Interface variants of a minibinder against bacterial co-chaperonin GroES

Target, bacterial co-chaperonin GroES: MAEVSKVKPLADYLLIEPAEKETTLPSGIVLPDTSKEKPQEGKVLAKGPGKTDENGKVVPIKIDINSRVIYKKWGGTELKVGGKEYLLVKEEDILAVIEG

Starting binder: GPFLRPGFRYDAEVFDRDGNELLELRNAEADPDQPFIVAVDADHIRMRMRIDADVDPEEYARRAAAAQSRYSSEVTVSVELADGRSAEHRIVQ

Computed backbone of the complex, before any changes:
């Protein structure tokens, strides 16, 4: 059975469910997606144990599961499970945690 | 240098023993010692690696397959270098 909950990110990767990002303004204008570096928003569904440092110590990921985040999409890994698309994003590519 | 921590890209498809696809990874980036970036209990893994570095593609395919064999009973890894050389390695256990 293809369930995203069985996917366990390794190292410093976060499993992200992308938010709906395309917006149509009230005027009907669709914002162009012309920037490959434009930040994206999503929810953290799972996280890896953290990166292992030079001394063999695991440095845990400090971002909480279920947090809303802004991340850089380019260079990230696309993950498809059960026909639905997710992203695996390194902690270093998380730009912000959205409060509230 | 680039050979200390080489970057590579790969696509992967993971299957259960009935041949159903469990997940796909696209454009993944990992180092040679950790070519797979998620843990999942699988029967068969197929990886297609694209490497822009001066490496032995046979050795790379073998190392990647060995690293992934702990997650599945069958692993097939194909490696394609930017200069056109390629190799494939398969492990069944």
């Amino acid at each position: 059975m293809a369930e995203v909950s069985k996917v366990k990110p390794l190292a410093d990767y976060l499993l992200i469910e992308p938010a709906e990002k395309e917006t149509t303004l009230p005027s009907g204008i669709v914002l162009p997606d012309t920037s490959k570096e434009k930040p994206q928003e999503g929810k953290v569904l799972a996280k890896g144990p953290g990166k292992t440092d030079e001394n063999g110590k695991v440095v845990p990921i400090k971002i909480d599961i279920n947090s809303r985040v802004i991340y850089k999409k380019w260079g990230g890994t696309e993950l498809k499970v059960g026909g639905k698309e997710y992203l695996l994003v390194k902690e270093e590519d998380i730009l912000a945690v959205i409060e509230g | 240098g680039p050979f200390l921590r080489p970057g590579f890209r790969y696509d992967a498809e993971v299957f259960d023993r009935d041949g159903n696809e469990l997940l796909e990874l696209r454009n993944a980036e990992a180092d040679p010692d950790q070519p797979f970036i998620v843990a999942v209990d699988a029967d068969h893994i197929r990886m297609r690696m694209r490497i822009d570095a001066d490496v032995d593609p046979e050795e790379y395919a073998r190392r990647a397959a060995a690293a992934q064999s702990r997650y599945s009973s069958e692993v097939t890894v194909s490696v394609e270098l930017a200069d056109g050389r390629s190799a494939e390695h398969r492990i069944v256990q």

All structures were modeled, and every effect on binding is a computed estimate that has not been tested by experiment.

Variant 1. Ala28→Leu enlarged a residue in strand 2 of the starting binder that rested against target Thr77. The mutation was predicted to be severely damaging, and the starting design remained the baseline. No reliable binding geometry emerged, possibly because leucine needed more room than the surface near Thr77 offered.

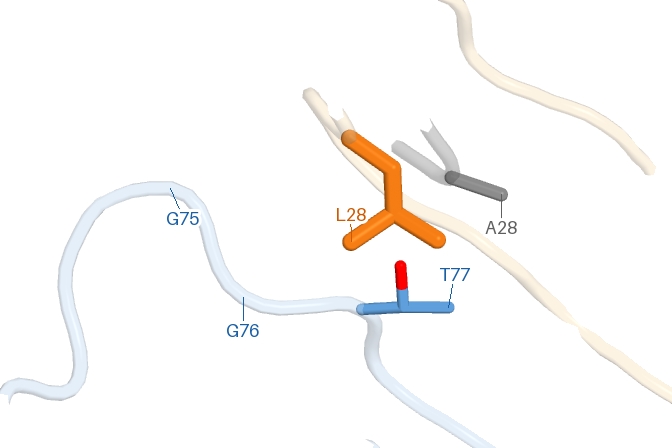
Binder Ala28→Leu overlaid on the baseline pose, with the old side chain gray, the new one orange and target Gly75, Gly76 and Thr77 blue. These views use one predicted model apiece and draw its polar contacts as dashes; the discussion ignores those that don't recur across predictions.

Variant 2. Ile37→Tyr was paired with Val38→Thr. Binder loop residue Ile37 had shared a backbone hydrogen bond with target Leu10 and contacted Tyr13, Thr77 and Leu88, while Val38, in binder strand 3, had touched target Val7 and Leu88. Predicted affinity fell sharply, and neither mutation was kept. The binder could not be placed with confidence; a bulky ring at 37, a hydroxyl among nonpolar groups at 38, or both may have been responsible.

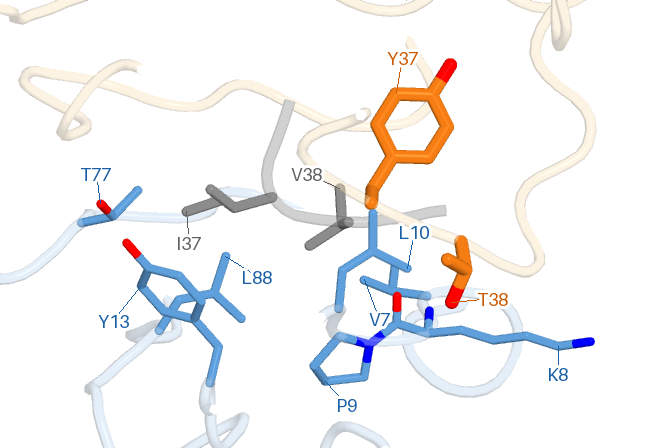
Binder Ile37→Tyr and Val38→Thr on the baseline pose, near target Val7, Leu10, Tyr13, Thr77 and Leu88.

Variant 3. Ala39→Tyr altered a binder strand 3 residue that paired with the backbone of target Lys8 and touched Leu10. This was predicted to be advantageous and became the baseline. Tyrosine preserved both interactions and also lay against Lys8, plausibly covering its aliphatic stem. Binder Leu23, Gln34 and Val38 gained contacts with target Val7, Leu10 and Lys8, respectively, while binder Ala28 parted from target Thr77.

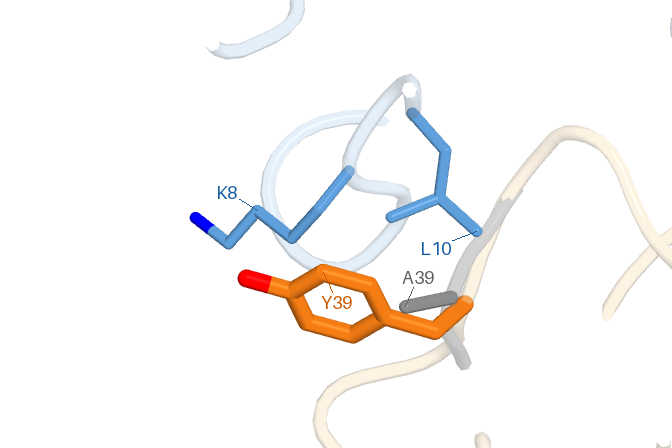
Binder Ala39→Tyr beside target Lys8 and Leu10.

Variant 4. Ile37→Val shortened the binder side chain that met target Tyr13, Thr77 and Leu88. It was predicted to be tolerated, without enough benefit to replace the baseline. Valine retained the backbone bond to target Leu10 and the Tyr13 contact but no longer reached Thr77 or Leu88. Its similar β-branched shape, and a new hydrogen bond from binder Asn27 to the backbone of target Gly76, may have limited the cost.

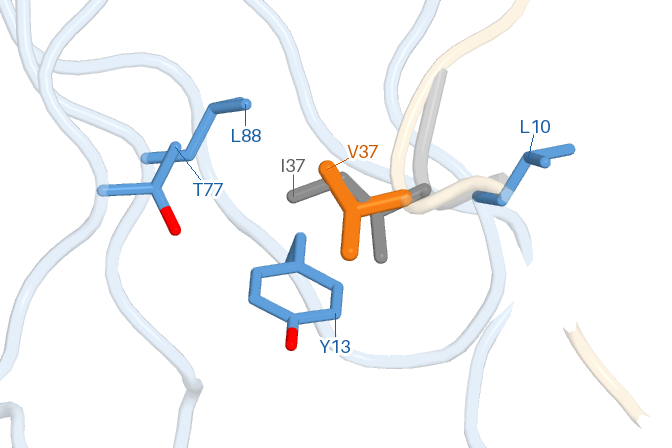
Binder Ile37→Val among target Leu10, Tyr13, Thr77 and Leu88.

Variant 5. Leu23→Glu replaced a binder strand 2 side chain lying against target Val7 and Leu79. The mutation was predicted to destabilize the complex greatly and was discarded. Modeling gave no dependable arrangement, probably because a carboxylate is costly to strip of water against nonpolar side chains.

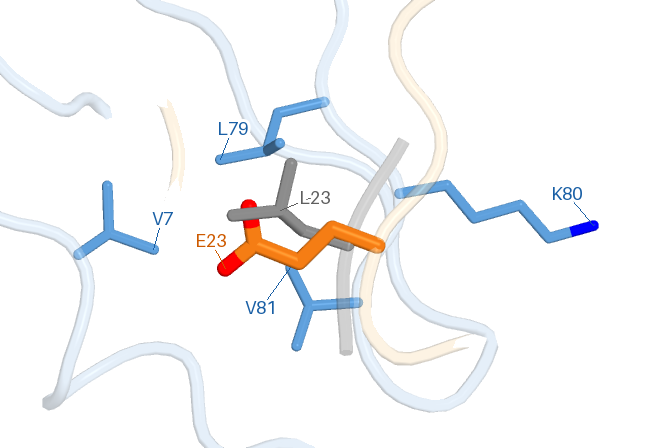
Binder Leu23→Glu near target Val7, Leu79, Lys80 and Val81.

Variant 6. Phe36→Val and Ser86→Arg changed a binder loop residue that grazed target Leu10 and a strand 6 residue without persistent target contact. Predicted affinity rose, and both mutations joined Tyr39 in the baseline. Val36 still only brushed Leu10, Arg86 found no lasting partner, and binder Gln34 lost its Leu10 contact. These contacts did not explain the gain, and neither mutation could be credited individually.

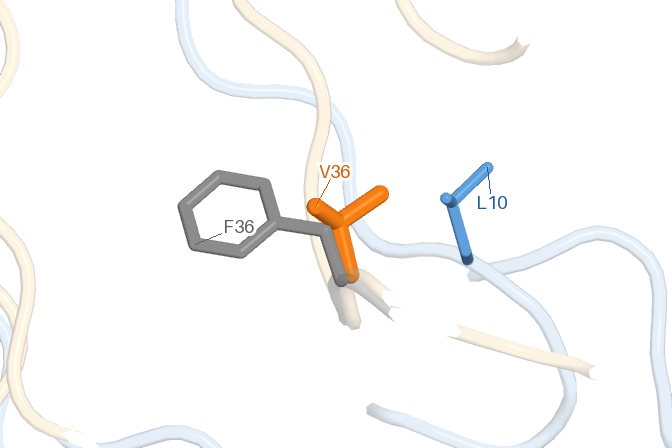
Binder Phe36→Val next to target Leu10.

Variant 7. Pro2→Thr and Asp16→Glu affected binder loops, at positions that made no consistent contact with GroES. Together they were predicted to be highly damaging and were not retained. The binding mode became uncertain. Direct contacts offered no explanation, although altered loop conformations could have disturbed the binder's fold.

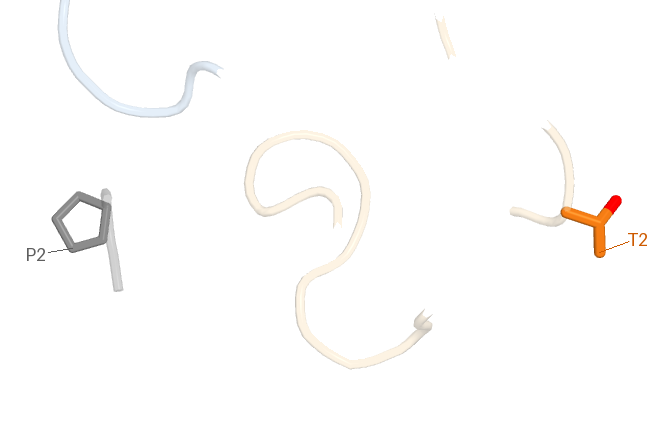
Binder Pro2→Thr on the baseline pose, with no target residue close enough to draw.

Variant 8. Glu24→Arg accompanied Val38→Phe. In binder strand 2, Glu24 had formed a backbone hydrogen bond with target Lys80, while binder Val38 had contacted target Val7, Lys8 and Leu88. A steep fall in predicted affinity left the baseline unchanged. No well-defined complex was obtained; repulsion near Lys80 and crowding by the aromatic ring were both possible causes.

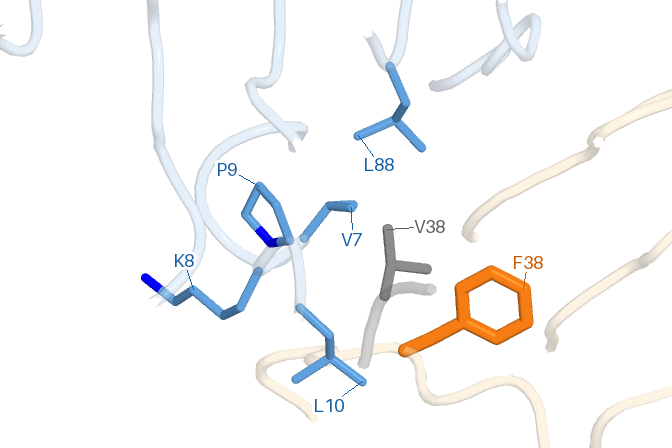
Binder Val38→Phe superimposed on the baseline pose, near target Val7, Lys8 and Leu88.

Variant 9. Phe3→Leu exchanged a binder loop residue that only skimmed target Trp74. Predicted affinity was essentially unchanged, and the baseline kept Phe3. Leucine made no sustained target contact, suggesting that the glancing aromatic interaction had contributed little.

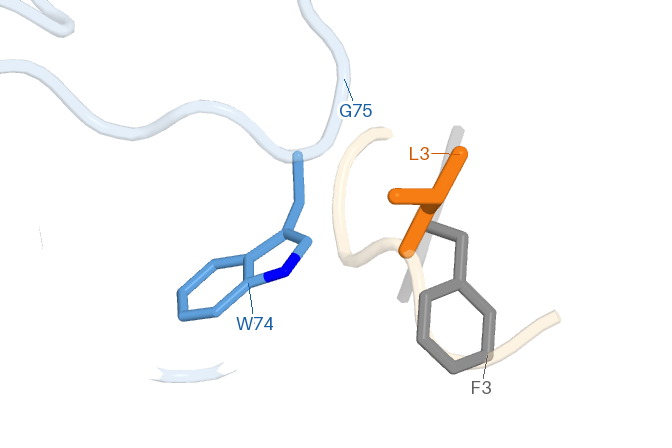
Binder Phe3→Leu with target Trp74 and Gly75.

Variant 10. Arg26→Ser changed a binder strand 2 residue whose backbone paired with target Glu78. It was predicted to be very damaging and was set aside. The backbone bond survived, but the binder shifted, and its Ile37 lost the bond to target Leu10 and the contacts with Tyr13 and Thr77. Arginine may have helped orient the strand by attraction to acidic target residues, although its initial salt bridges to Glu78 and Glu85 were no longer evident in this baseline.

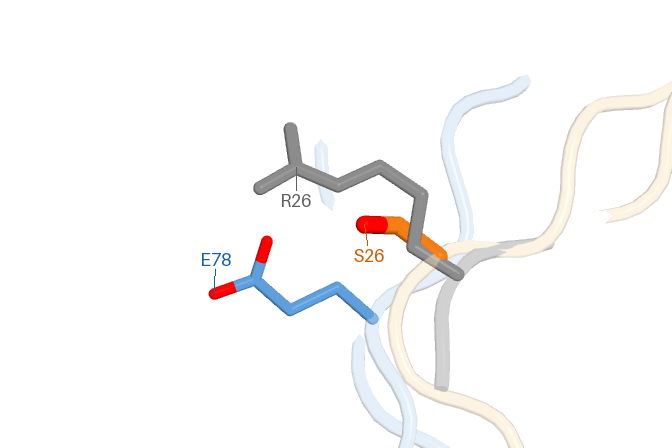
Binder Arg26→Ser opposite target Glu78.

Variant 11. Val38→Phe was made alone, at the binder position touching target Val7, Lys8 and Leu88. Predicted affinity fell, so valine stayed. Phenylalanine contacted Val7 and Leu88 but not Lys8, and binder Leu23 separated from Val7, as though the larger ring had disturbed neighboring packing. The loss was milder than in variant 8, implying that Glu24→Arg had added to the penalty there.

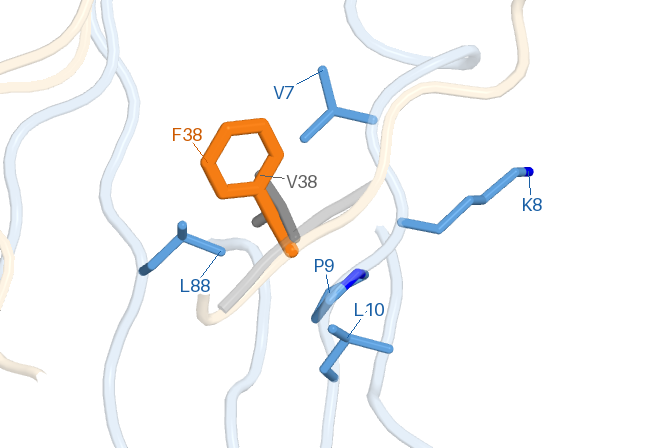
Binder Val38→Phe among target Val7, Lys8, Pro9, Leu10 and Leu88.

Variant 12. Leu22→Gly concerned a binder strand 2 residue in marginal contact with target Ala2 and Val81. The mutation was predicted to destabilize the complex and was not adopted. Glycine lightly touched target Met1, Ala2 and Lys80 through Gly82, while binder Leu23 lost its contact with target Val7. Added backbone flexibility may have loosened the strand carrying Leu23.

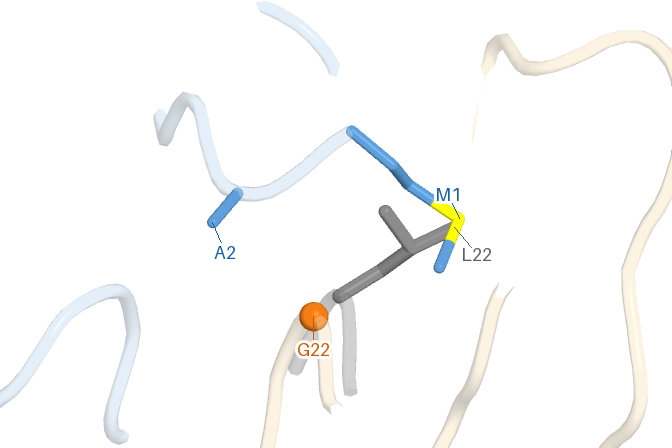
Binder Leu22→Gly near target Met1 and Ala2.

Variant 13. Leu22→Thr and Arg26→Val both lay in binder strand 2, where leucine had brushed target Ala2 and Val81 and arginine had bonded, backbone to backbone, with target Glu78. Predicted affinity dropped far below that of the baseline, which was retained. The binder's placement was unresolved. Loss of arginine could have contributed, as in variant 10, but the two effects were not separated.

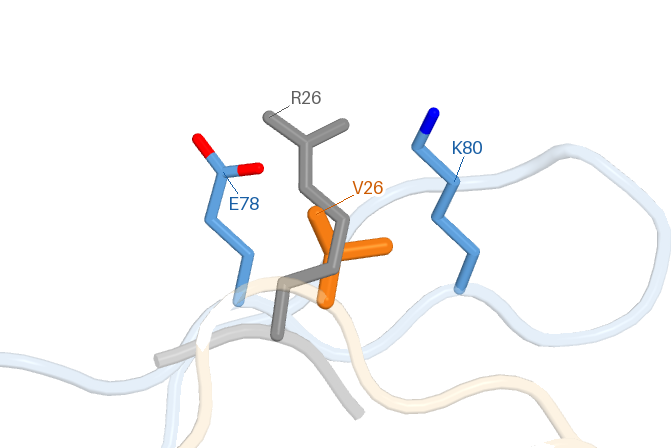
Binder Arg26→Val beside target Glu78 and Lys80.

Variant 14. Leu23→Pro substituted the binder residue resting on target Val7 and Leu79. Strong destabilization of the complex was predicted, and leucine was kept. No credible docked structure resulted. Proline lacks an amide hydrogen and restricts the backbone, so it probably distorted strand 2 besides removing leucine's nonpolar reach.

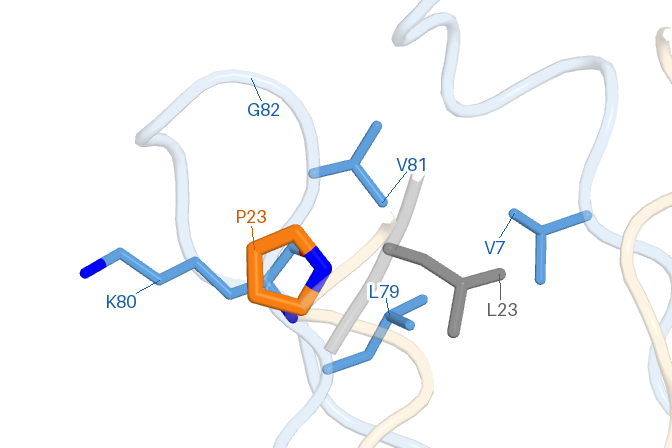
Binder Leu23→Pro on the baseline pose, near target Val7, Leu79, Lys80 and Val81.

Variant 15. Val36→Lys and Ile37→Ala changed adjacent binder loop residues. The first had grazed target Leu10; the second had bonded to its backbone and contacted target Tyr13, Thr77 and Leu88. The pair was predicted to be severely damaging and was dropped. The models gave no trustworthy interface, perhaps reflecting reduced nonpolar packing at 37, a new charge near Leu10, or both.

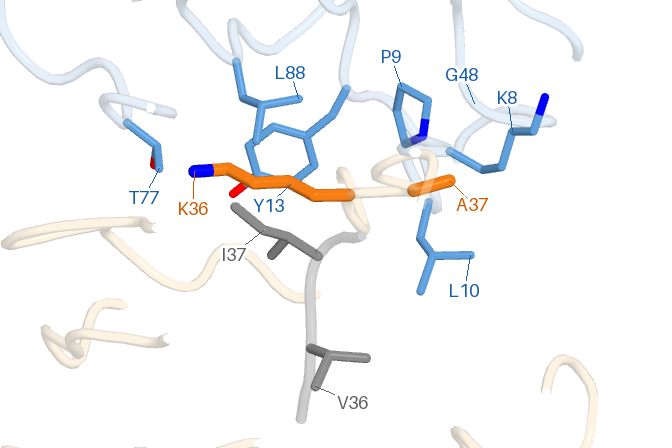
Binder Val36→Lys and Ile37→Ala overlaid on the baseline pose, near target Leu10, Tyr13, Thr77 and Leu88.

Variant 16. Leu22→Trp placed an indole where binder leucine had lightly touched target Ala2 and Val81. Predicted affinity fell substantially, and the baseline stood. The bound orientation could not be established. Tryptophan may have crowded the target's N terminus; together with the glycine result, this suggested a preference for a medium-sized, strand-compatible residue.

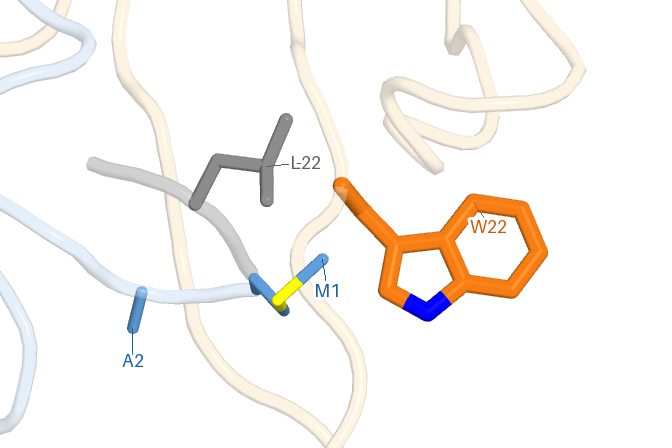
Binder Leu22→Trp on the baseline pose, beside target Met1 and Ala2.

Variant 17. Glu24→Arg was combined with Ile37→Ala. These binder residues had paired with the backbones of target Lys80 and Leu10, respectively, with isoleucine also touching Tyr13, Thr77 and Leu88. The combination was predicted to destabilize the complex strongly and was not carried forward. Both backbone bonds persisted, and binder Asp41 gained contact with target Lys8, but Arg24 sat near the like-charged Lys80 and Ala37 packed only against Tyr13. Repulsion and lost packing may each have contributed.

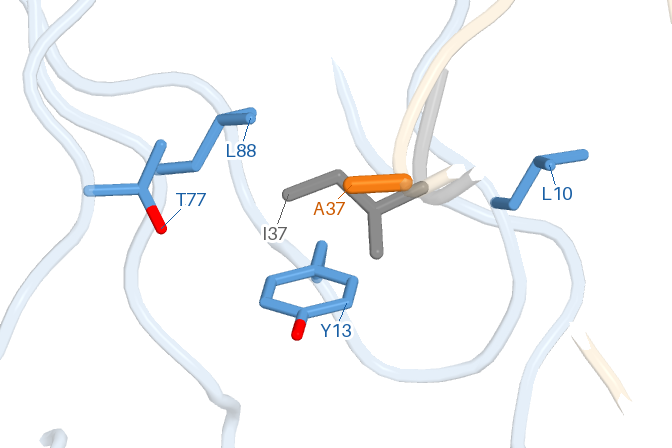
Binder Ile37→Ala with target Leu10, Tyr13, Thr77 and Leu88.

Variant 18. Ile37→Met put an unbranched binder side chain where isoleucine had met target Tyr13, Thr77 and Leu88. It was predicted to be damaging, and isoleucine remained. Methionine preserved those contacts and the backbone bond to target Leu10. Binder Asn27 and Glu29 gained hydrogen bonds to the target's Gly75 backbone and Tyr13, respectively, while binder Leu23 lost target Val7. The contacts did not clearly explain the decline, but ordering a more flexible side chain may have carried a cost.

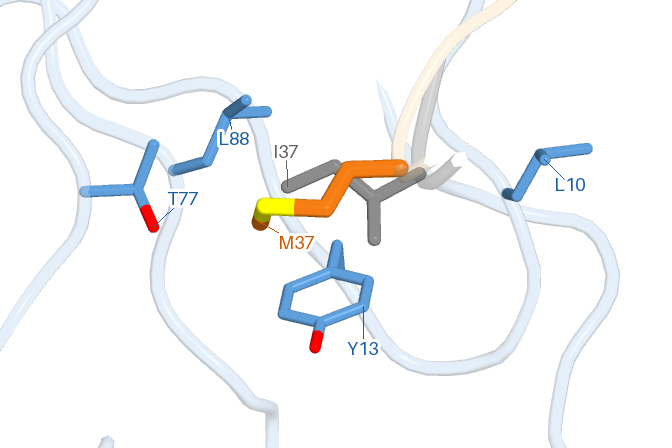
Binder Ile37→Met among target Leu10, Tyr13, Thr77 and Leu88.

Variant 19. Tyr39→Ala restored the starting residue where binder tyrosine had bonded to the backbone of target Lys8 and lain against Lys8 and Leu10. The mutation was predicted to stabilize the complex and entered the baseline. Alanine kept the backbone bond and the Leu10 contact. Binder Asp41 and Tyr71 now contacted Lys8, while binder Val38 lost target Val7. The new partners may have taken over from the ring, and the contrast with variant 3 suggested that the preference at 39 depended on the background, which now included Val36 and Arg86.

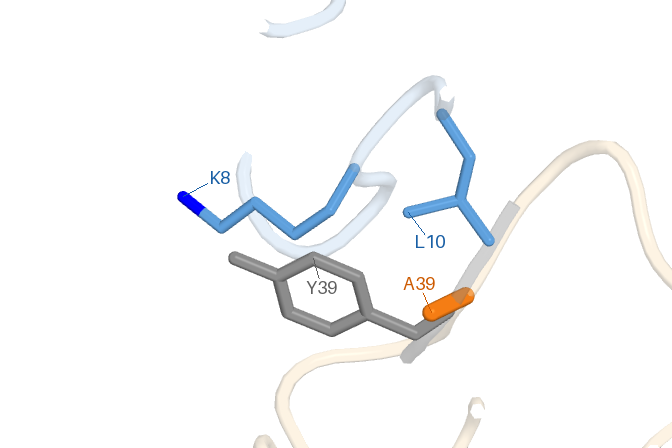
Binder Tyr39→Ala beside target Lys8 and Leu10.

Variant 19 was the best design overall, with a confidently modeled interface and predicted affinity far above that of the start, from which it differed only by Phe36→Val and Ser86→Arg.

Final binder: GPFLRPGFRYDAEVFDRDGNELLELRNAEADPDQPVIVAVDADHIRMRMRIDADVDPEEYARRAAAAQSRYSSEVTVSVELADGRRAEHRIVQ

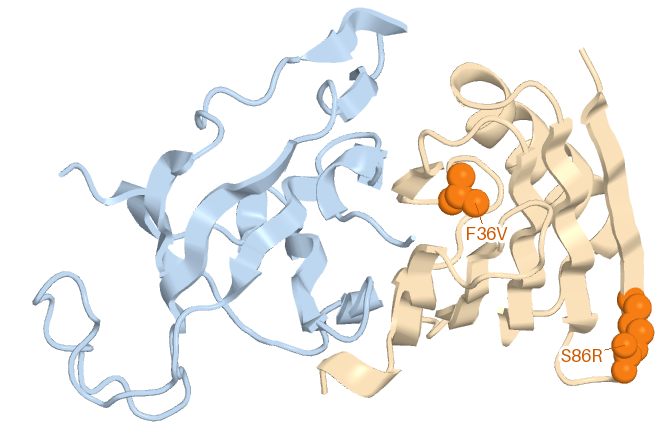
The final complex, with GroES pale blue, the binder pale orange and the side chains of binder Val36 and Arg86 as orange spheres.

Overall, the predictions favored a binder that paired its backbone with two stretches of GroES. Binder Glu24 and Arg26 bonded to target Lys80 and Glu78, and binder Ile37, Ala39 and Asp41 to target Leu10, Lys8 and Lys6. Nonpolar packing accompanied these bonds, with binder Leu25 on target Thr77 and Leu79, Ile37 on target Tyr13, Thr77 and Leu88, and Val38 on target Leu88. Binder Glu29 added a hydrogen bond to target Tyr13 and a salt bridge to Lys90.

On the binder, the models preferred β-branched hydrophobic side chains at 37 (isoleucine or valine) and 38 (valine), leucine at 22 and 23, arginine at 26 and a small residue at 28. Position 39 accommodated alanine or tyrosine, with alanine favored alongside the jointly advantageous Val36 and Arg86. The predictions argued against glutamate or proline at 23, glycine or tryptophan at 22, serine at 26, methionine at 37, extra bulk at 28 or 38 and, probably, positive charge at 24 beside target Lys80. Positions outside the interface also merited care, since paired mutations with little or no target contact moved predicted affinity in both directions.